# Antibody variants against the response regulator PilH

The target is the twitching motility two-component system response regulator PilH from Thermodesulfobacteriota.

Target sequence: MSKLILIVEDSATDMHIAEKLCKDNGYDVITATEGEVAIELAKKHKPDLVLLDVILPKQNGFQVCRQLKKTPETENIKVVMVTSKSQPSDKFWGMKQGADEYVFKPYNENDLLAAIKKHI

Starting antibody Fv, numbered sequentially along each chain: VH: EVQLVQSGAEVKKPGSSVKVSCKASGGIFSYSGFSWVRQAPGQGLEWMGVIYPYLGLINYAQKFQGRVTITADESTSTAYMELSSLRSEDTAVYYCARALDELFLGDNLGYWGQGTLVTVSS VL: NFMLTQPHSVSESPGKTVTISCTRSSGRIKLSDVQWYQQRPGSAPTTVIYDDSKRLSGVPDRFSGSIDSSSNSASLTISGLKTEDEADYYCQSYDNKSNEVVFGGGTKLTVL

This is the structural model for those sequences.
């Protein structure tokens, strides 16, 4: 029984990297490039984990994370934030919005995989 | 203490532009979202857009898309709103507002500037 | 976008309690935070309630906010009314589809 990961990313390059990493490690994957679509897919498919970029088209990814955690249908889904924002306070900010983990770009693939395995 | 101090009142002719400044003190400027809201005489509040300086993210209300430009200057801790192609119906008080938390909580307008009256008349 | 509907005006006597409603026309109100702003005549708005029910520092505890999911509405309740509470009150929510802030039309509170 494979686990399902929803990847939320608008960069085609970053999406392909994350998708390949997840598939190569035995995970099923669904994808979204916008927060509204991500919320609907999370409700419909109930993924075991969401990989969520902080910067999305016209959206703050922290807003998407907060909305996932406020929505009863999705509130228990694990959220790993993935972003190029690496200031020391960025992890605190993600956790304040309810994120379960925070991983910086460019990530070491083993570090991203470790974060996924910790929460899935 | 968070404070927002806006530039002074302006009188403009139709077809011109206006640029309003909002100098912030307190907190870390770049970590906040800064919104612009206007209020025509006797009317309610109307959101114009927001900038998140740290994230490099700007979003405009659809009504103002193409006429409004929101910018920020981190070195002076100042947000700006410029409205172009002014019409008489753009006469309003323009407010800047700053989110409560250092993290964006993008949907609150926690602290407000004093407002800048812009009058557009022939 | 959705609309937030507030009564145009409410009035009540000093010492009494008033409740100002804010009904969201579409989408579930509880999925976005609701804020309440007070605007006294001639002044800038100030934040009274944020995140549905939290008071901003310095706001008296006689101000409270709540959400009713069944009516898809938010409420601002002011107990022990004082003449200084006479103001316009605006609710505000967020449209997650368009990523825009939405204000209610405002409620004029008169304290008689």
């Amino acid at each position: 029984m494979s686990k399902l990961i929803l990847i939320v990313e608008d960069s085609a390059t970053d999406m392909h990297i994350a998708e390949k990493l997840c598939k190569d490690n035995g995970y099923d994957v669904i994808t979204a490039t916008e927060g509204e679509v991500a919320i609907e897919l999370a409700k419909k498919h109930k993924p075991d984990l969401v990989l969520l970029d902080v910067i999305l088209p016209k959206q703050n990814g922290f807003q998407v994370c907060r909305q996932l955690k406020k929505t009863p249908e999705t509130e228990n889904i694990k959220v790993v934030m993935v972003t190029s924002k690496s200031q020391p306070s960025d992890k605190f900010w993600g956790m304040k919005q309810g994120a379960d983990e925070y991983v910086f770009k460019p990530y070491n693939e083993n570090d991203l995989l470790a974060a996924i395995k910790k929460h899935i | 203490e968070v404070q927002l101090v806006q530039s002074g009142a302006e009188v403009k002719k139709p077809g011109s532009s206006v640029k309003v400044s909002c100098k912030a003190s307190g907190g870390i400027f770049s970590y906040s979202g800064f919104s612009w809201v206007r209020q025509a005489p006797g009317q309610g509040l109307e959101w114009m857009g927001v900038i998140y300086p740290y994230l490099g993210l700007i979003n405009y209300a659809q009504k103002f898309q193409g006429r409004v430009t929101i910018t920020a200057d981190e070195s002076t801790s100042t947000a700006y709103m410029e409205l172009s192609s002014l019409r008489s119906e753009d006469t309003a008080v323009y407010y800047c507002a700053r989110a409560l938390d250092e993290l964006f909580l993008g949907d609150n307008l926690g602290y407000w500037g004093q407002g800048t009256l812009v009058t557009v008349s022939s | 976008n959705f609309m937030l509907t507030q009564p145009h005006s409410v009035s009540e006597s000093p010492g009494k309690t008033v409740t100002i409603s804010c009904t969201r026309s579409s989408g579930r109100i509880k999925l976005s935070d609701v804020q309440w702003y007070q605007q006294r005549p001639g002044s800038a708005p100030t934040t009274v309630i944020y995140d549905d029910s939290k008071r901003l520092s310095g706001v008296p505890d006689r101000f409270s906010g709540s959400i009713d999911s069944s009516s898809n509405s938010a409420s601002l309740t002011i107990s022990g009314l004082k003449t200084e509470d006479e103001a316009d009150y605006y609710c505000q929510s967020y449209d997650n589809k368009s990523n825009e802030v939405v204000f209610g039309g405002g409620t004029k509170l008169t304290v008689l």

Every structure, gain, loss and unchanged outcome described here is a computational estimate rather than a measurement.

## Heavy CDR2 and light CDR1

Round 1. What does heavy L55Y/light R28S do to the starting design?

Result: Computed binding goes down, so the start remains the parent sequence. Heavy Leu55 rests against target Asn60 and Lys85, while light Arg28 forms a salt bridge with target Glu73, close to the like charge of target Lys43. The variant has no reliable pose, so contacts cannot apportion the loss.

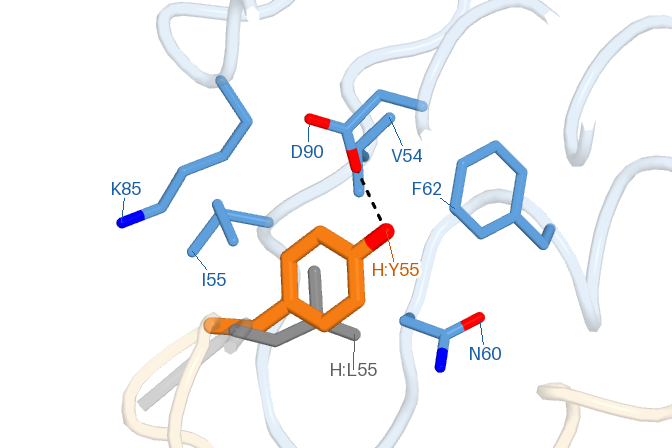
Heavy L55Y near target Asn60 and Lys85, with the old side chain in gray, the new one in orange and target residues in blue. Here and below, any dashes link polar atoms that lie close in one sampled model; the discussion ignores those that don't recur across predictions.

Round 2. How does heavy L55Y fare alone?

Result: It is predicted to be deleterious and is dropped. The model again cannot place the antibody with confidence. Tyrosine alone is enough to cause a loss, perhaps because its ring is too bulky for the space leucine fills.

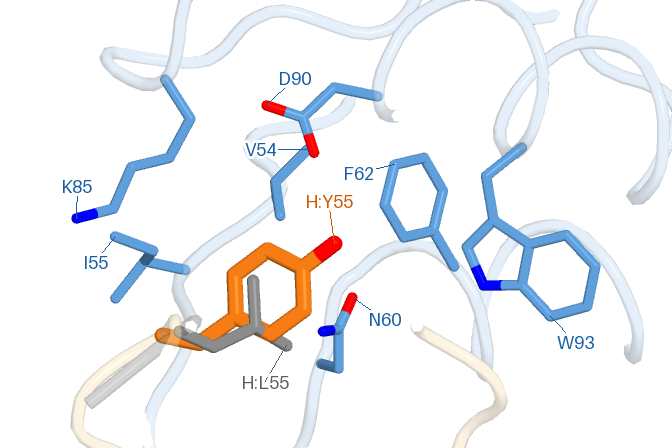
Heavy L55Y among target Ile55, Asn60, Phe62 and Lys85.

## Heavy CDR3 and CDR2

Round 3. What follows from heavy L103T?

Result: The variant is predicted to bind more tightly and becomes the parent sequence. Leucine lay against target Trp93; threonine instead makes a backbone hydrogen bond to target Gln97. Heavy Phe104 moves from target Asn60 to Trp93, and heavy Leu57 picks up Asn60. Heavy Leu55 leaves target Lys85, and light Asn99 loses its hydrogen bond to target Gln59. The smaller residue may let the loop settle differently.

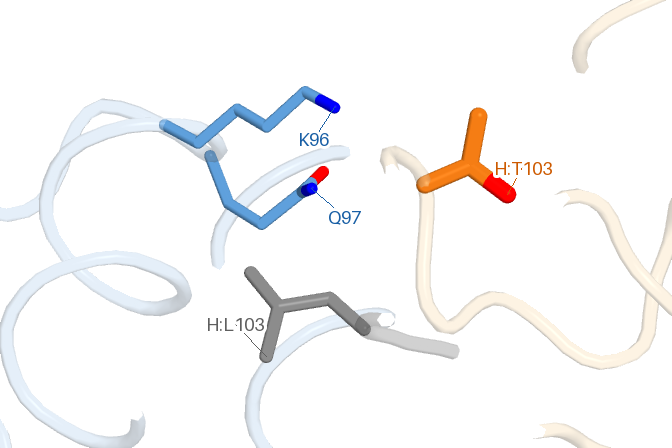
Heavy L103T beside target Lys96 and Gln97, with the old binder laid onto the new pose.

Round 4. What about the nearby swap heavy L105T?

Result: It is predicted to be neutral and is not kept. Leucine contacts target Phe62 and Gln63. Threonine touches target Gln63 and Gln97 and bonds through its backbone to Asn60, while light Asn99 gains contact with target Gln59. These additions may offset the lost hydrophobic packing.

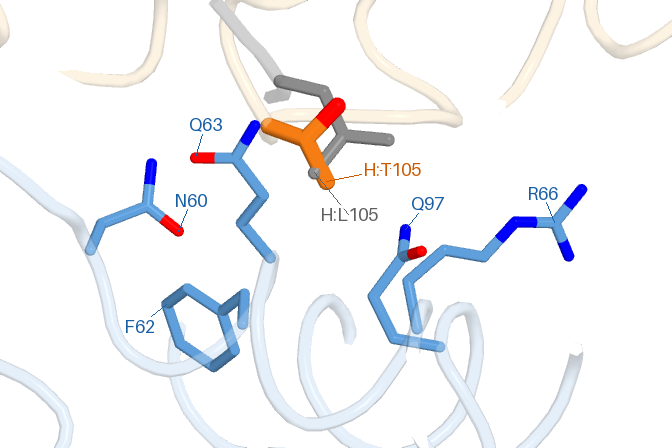
Heavy L105T with target Asn60, Phe62, Gln63 and Gln97.

Round 5. How does heavy L55K/G106Y compare?

Result: It ranks far lower, and the parent sequence stands. Heavy Leu55 leans on target Asn60 and heavy Gly106 only grazes target Gln63, but no dependable pose emerges for the variant. Burying a charge or crowding the loop could be responsible; the two are not separated.

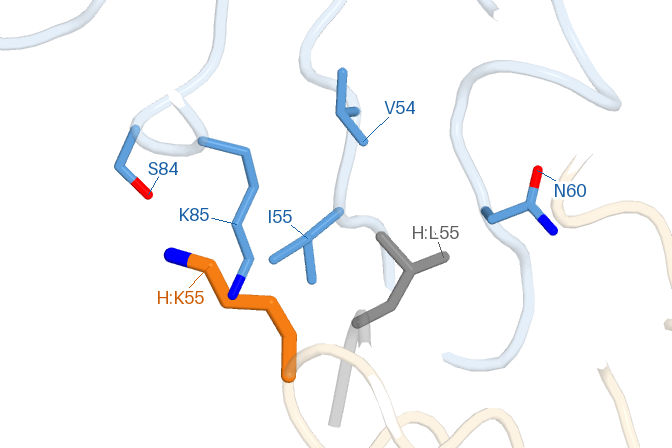
Heavy L55K near target Ile55, Asn60 and Lys85, with the variant laid onto the earlier design's pose.

Round 6. What is the effect of heavy Y54R/E102V?

Result: Computed binding stays about level, and neither swap is adopted. Heavy Tyr54 packs against and hydrogen-bonds to target Lys85 and Asp90. Arginine touches target Gln87 and forms a salt bridge with Asp90, but brings positive charge near Lys85. Valine loses the backbone hydrogen bond from heavy Glu102 to target Lys96. Elsewhere, heavy Tyr31 gains target Asp90 and heavy Leu55 loses target Asn60, so gains and losses plausibly cancel.

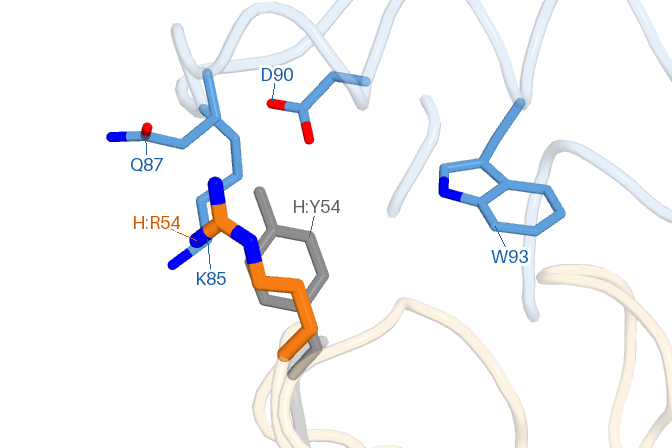
Heavy Y54R with target Lys85, Gln87 and Asp90.

## The light-chain loops and heavy position 52

Round 7. What happens with light N96L in CDR3?

Result: Computed binding goes up, and the swap is carried forward. Asparagine hydrogen-bonded to target Gln67; leucine gives up that bond, keeps the packing and adds a backbone hydrogen bond to target Gln59. Light Tyr94 now engages target Gln63, and heavy Tyr52 reaches target Asn60. A nonpolar side chain may seat the loop better against this helix.

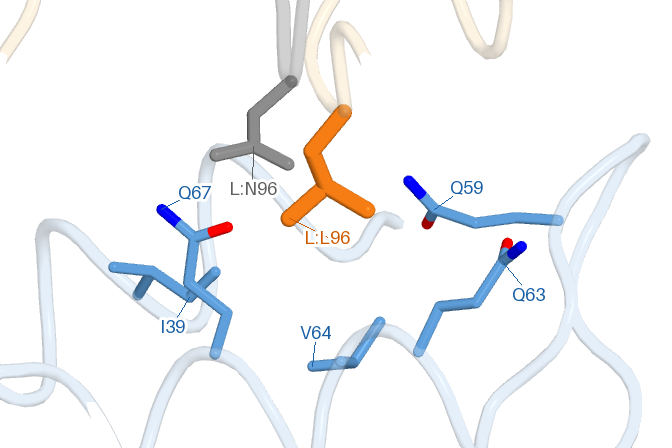
Light N96L among target Gln59, Gln63, Val64 and Gln67.

Round 8. Where does heavy Y52N rank?

Result: It ranks far lower and is discarded. Heavy Tyr52 lies against target Asn60 and hydrogen-bonds to Gln63. Asparagine is probably too short to do both, though the variant's pose is too uncertain to show this.

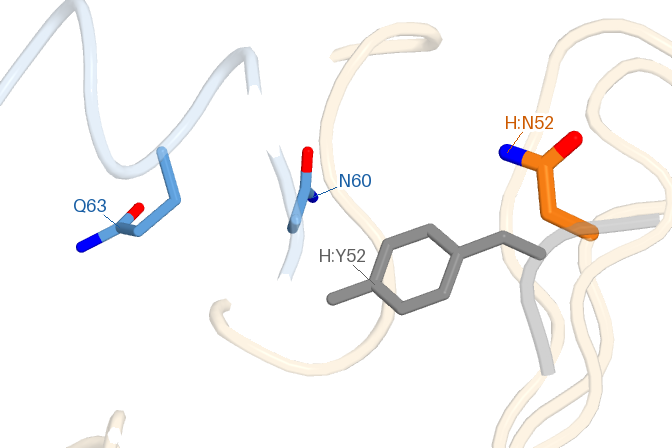
Heavy Y52N beside target Asn60 and Gln63.

Round 9. What comes of light K30G/D51V?

Result: The pair is predicted to be beneficial and enters the parent sequence. Light Lys30 made only glancing contact with target Lys70 and Pro72, whereas glycine forms a backbone hydrogen bond to Lys70. Valine gives up the salt bridge from light Asp51 to target Arg66. A flexible backbone and less positive charge near target Lys70 may outweigh that loss, but neither swap is tested alone.

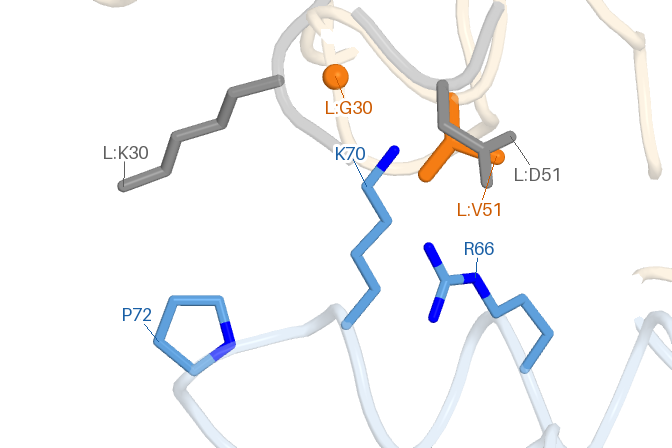
Light K30G/D51V with target Arg66, Lys70 and Pro72.

Round 10. How does light S32G fare?

Result: It ranks about the same, so serine stays. Both residues scarcely reach target Gln67 and Lys70, which suggests there is little to lose. Light Leu96 gains contact with target Gln59 and light Arg28 moves away from target Lys43, without a net benefit.

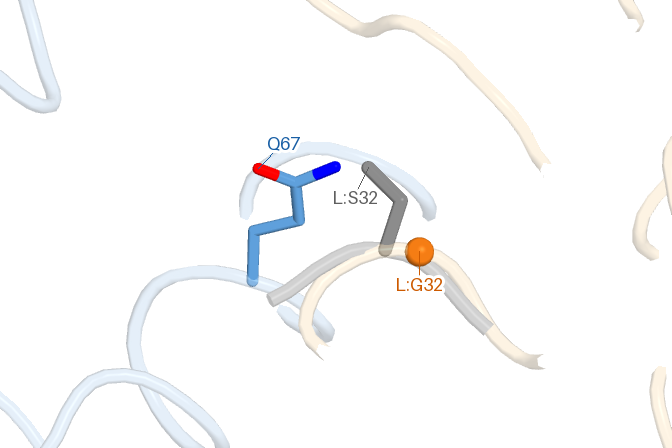
Light S32G next to target Gln67.

## Heavy CDR2 with the CDR3 loops

Round 11. What does heavy L57R do?

Result: The variant is far less likely to bind, by the model, and is set aside. Heavy Leu57 lies along target Lys58, Gln59 and Asn60. Arginine yields no trustworthy pose; it may fit this loop poorly and be repelled by its lysine.

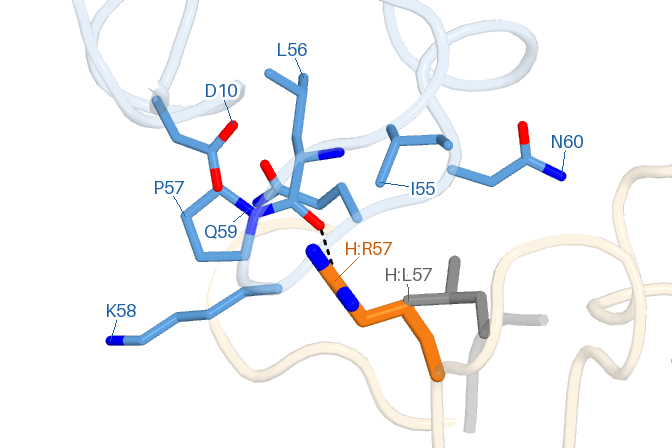
Heavy L57R beside target Lys58, Gln59 and Asn60.

Round 12. How does heavy Y52T/light K97N compare?

Result: It is predicted to bind more weakly and is not retained. Light Asn97 touches target Glu36 as lysine did, but heavy Thr52 holds neither of tyrosine's contacts. Heavy Leu57 and Asn59 release target Lys58, and light Tyr94 loses its hydrogen bond to target Gln63. The contacts point toward the heavy swap, although it is not isolated.

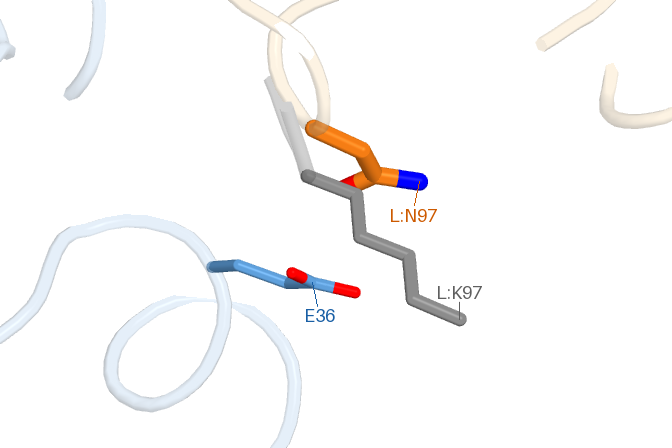
Light K97N next to target Glu36.

Round 13. What follows from heavy L57F/E102Y?

Result: Computed binding goes down, leaving the parent sequence unchanged. Phenylalanine keeps only target Lys58 from leucine's contacts, and heavy position 102 remains marginal with either residue. Heavy Leu55 regains target Lys85, but heavy Tyr52 loses target Asn60 and Gln63, and heavy Asn59 loses target Lys58. The added bulk may displace CDR2.

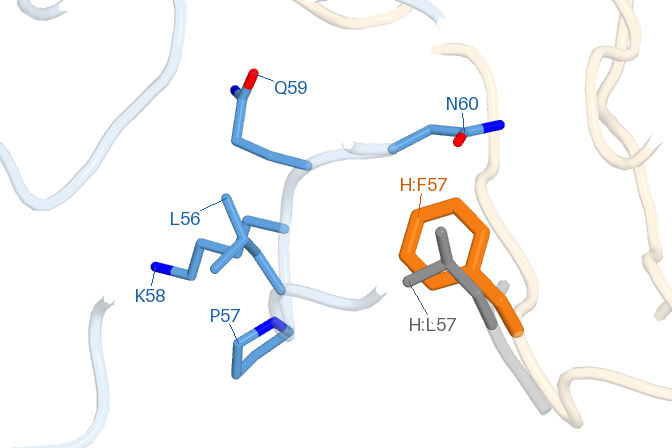
Heavy L57F with target Pro57, Lys58, Gln59 and Asn60.

Round 14. What does heavy Y52N do in the current parent sequence?

Result: It is predicted to be deleterious, less severely than in round 8, and tyrosine stays. Asparagine makes no lasting contact with the target. Heavy Leu57, Asn59 and Leu105 also lose target Gln59, Lys58 and Arg66, respectively, suggesting that the ring supports neighbouring contacts.

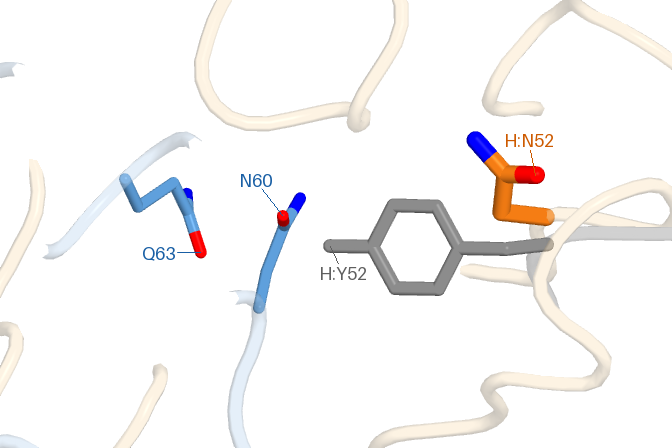
Heavy Y52N with target Asn60 and Gln63.

Round 15. What happens when heavy Y52N/Y54R are combined?

Result: Computed binding drops steeply, and the pair is rejected. It removes heavy Tyr52 from target Asn60 and Gln63, and heavy Tyr54 from target Lys85 and Gln87. With no convincing pose for the variant, contacts cannot explain why this fares worse than Y52N alone.

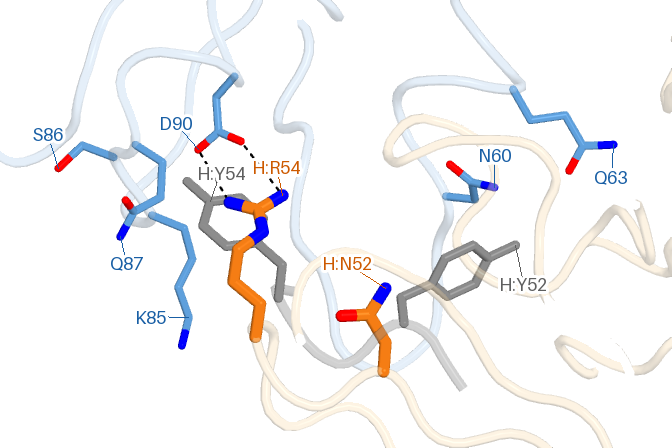
Heavy Y52N/Y54R with target Asn60, Gln63, Lys85 and Gln87.

## The target helix from Gln63 to Lys70

Round 16. What is the effect of light D52Q in CDR2?

Result: The variant ranks lower, so aspartate is kept. Light Asp52 forms a salt bridge with target Lys70, which neutral glutamine merely brushes. A new hydrogen bond from heavy Tyr31 to target Ser89 apparently does not make up for the charge pair.

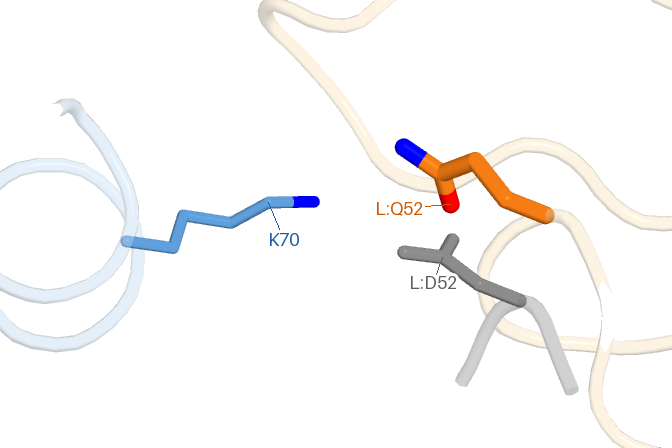
Light D52Q beside target Lys70.

Round 17. What comes of heavy D107N/light S32Q?

Result: The variant is predicted to bind more tightly and becomes the parent sequence. Both old residues hardly met the target. Heavy Asn107 now packs against and hydrogen-bonds to target Gln63, while light Gln32 bonds to that residue's backbone and to target Gln67. Heavy Tyr31, Tyr54 and Phe104 gain hydrogen bonds, although heavy Tyr52 loses its bond to target Gln63 and heavy Asn59 and Leu105 shed some packing. Amides both donate and accept hydrogen bonds, which may suit this glutamine-rich surface, but the credit belongs to the pair.

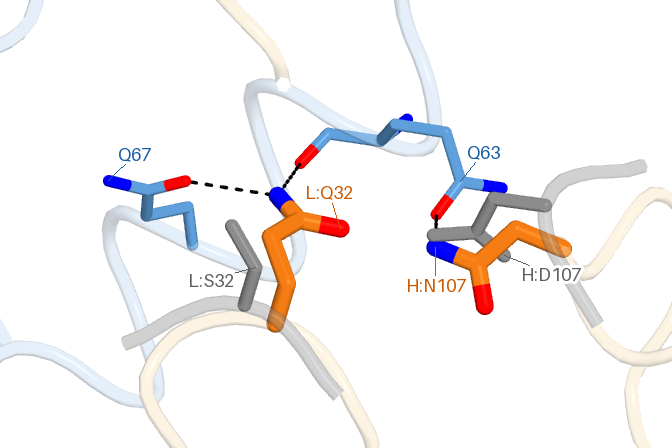
Heavy D107N/light S32Q with target Gln63 and Gln67.

## The whole interface

The best design carries heavy L103T/D107N and light K30G/S32Q/D51V/N96L. It ranks far higher than the start, and its interface is predicted with moderate confidence.

Its sequence: VH: EVQLVQSGAEVKKPGSSVKVSCKASGGIFSYSGFSWVRQAPGQGLEWMGVIYPYLGLINYAQKFQGRVTITADESTSTAYMELSSLRSEDTAVYYCARALDETFLGNNLGYWGQGTLVTVSS VL: NFMLTQPHSVSESPGKTVTISCTRSSGRIGLQDVQWYQQRPGSAPTTVIYVDSKRLSGVPDRFSGSIDSSSNSASLTISGLKTEDEADYYCQSYDLKSNEVVFGGGTKLTVL

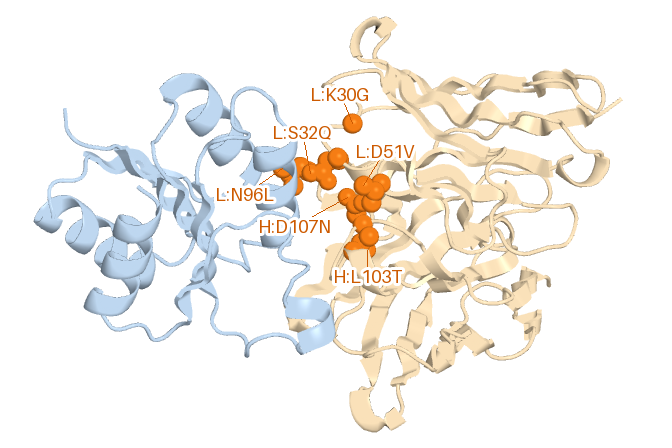
The final complex, with the target in pale blue, the binder in pale orange and side chains that differ from the start as orange spheres.

Around the target loop from Lys58 to Asn60, the predictions favor leucines at heavy 55 and 57. They also favor tyrosine at heavy 52, although its direct contacts fade in the final model. In heavy CDR3, the smaller threonine is preferred at 103, with its backbone bonded to target Gln97. Heavy Phe104, never varied, fills a hydrophobic patch of target Phe62, Phe92 and Met95.

Along the target helix bearing Gln63, Val64 and Gln67, the model prefers leucine at light 96 and the paired amides of heavy Asn107 and light Gln32. Target Arg66 and Lys70 are met by acidic residues: light Asp33, which is untested, reaches both, and light Asp52 pairs with Lys70. The acid at light 51 can give way to valine, at least alongside glycine at light 30.

The predictions argue against aromatic or positively charged residues at heavy 55 and 57, though some were tried only in pairs. They also disfavor small polar residues at heavy 52 and removing the negative charge at light 52.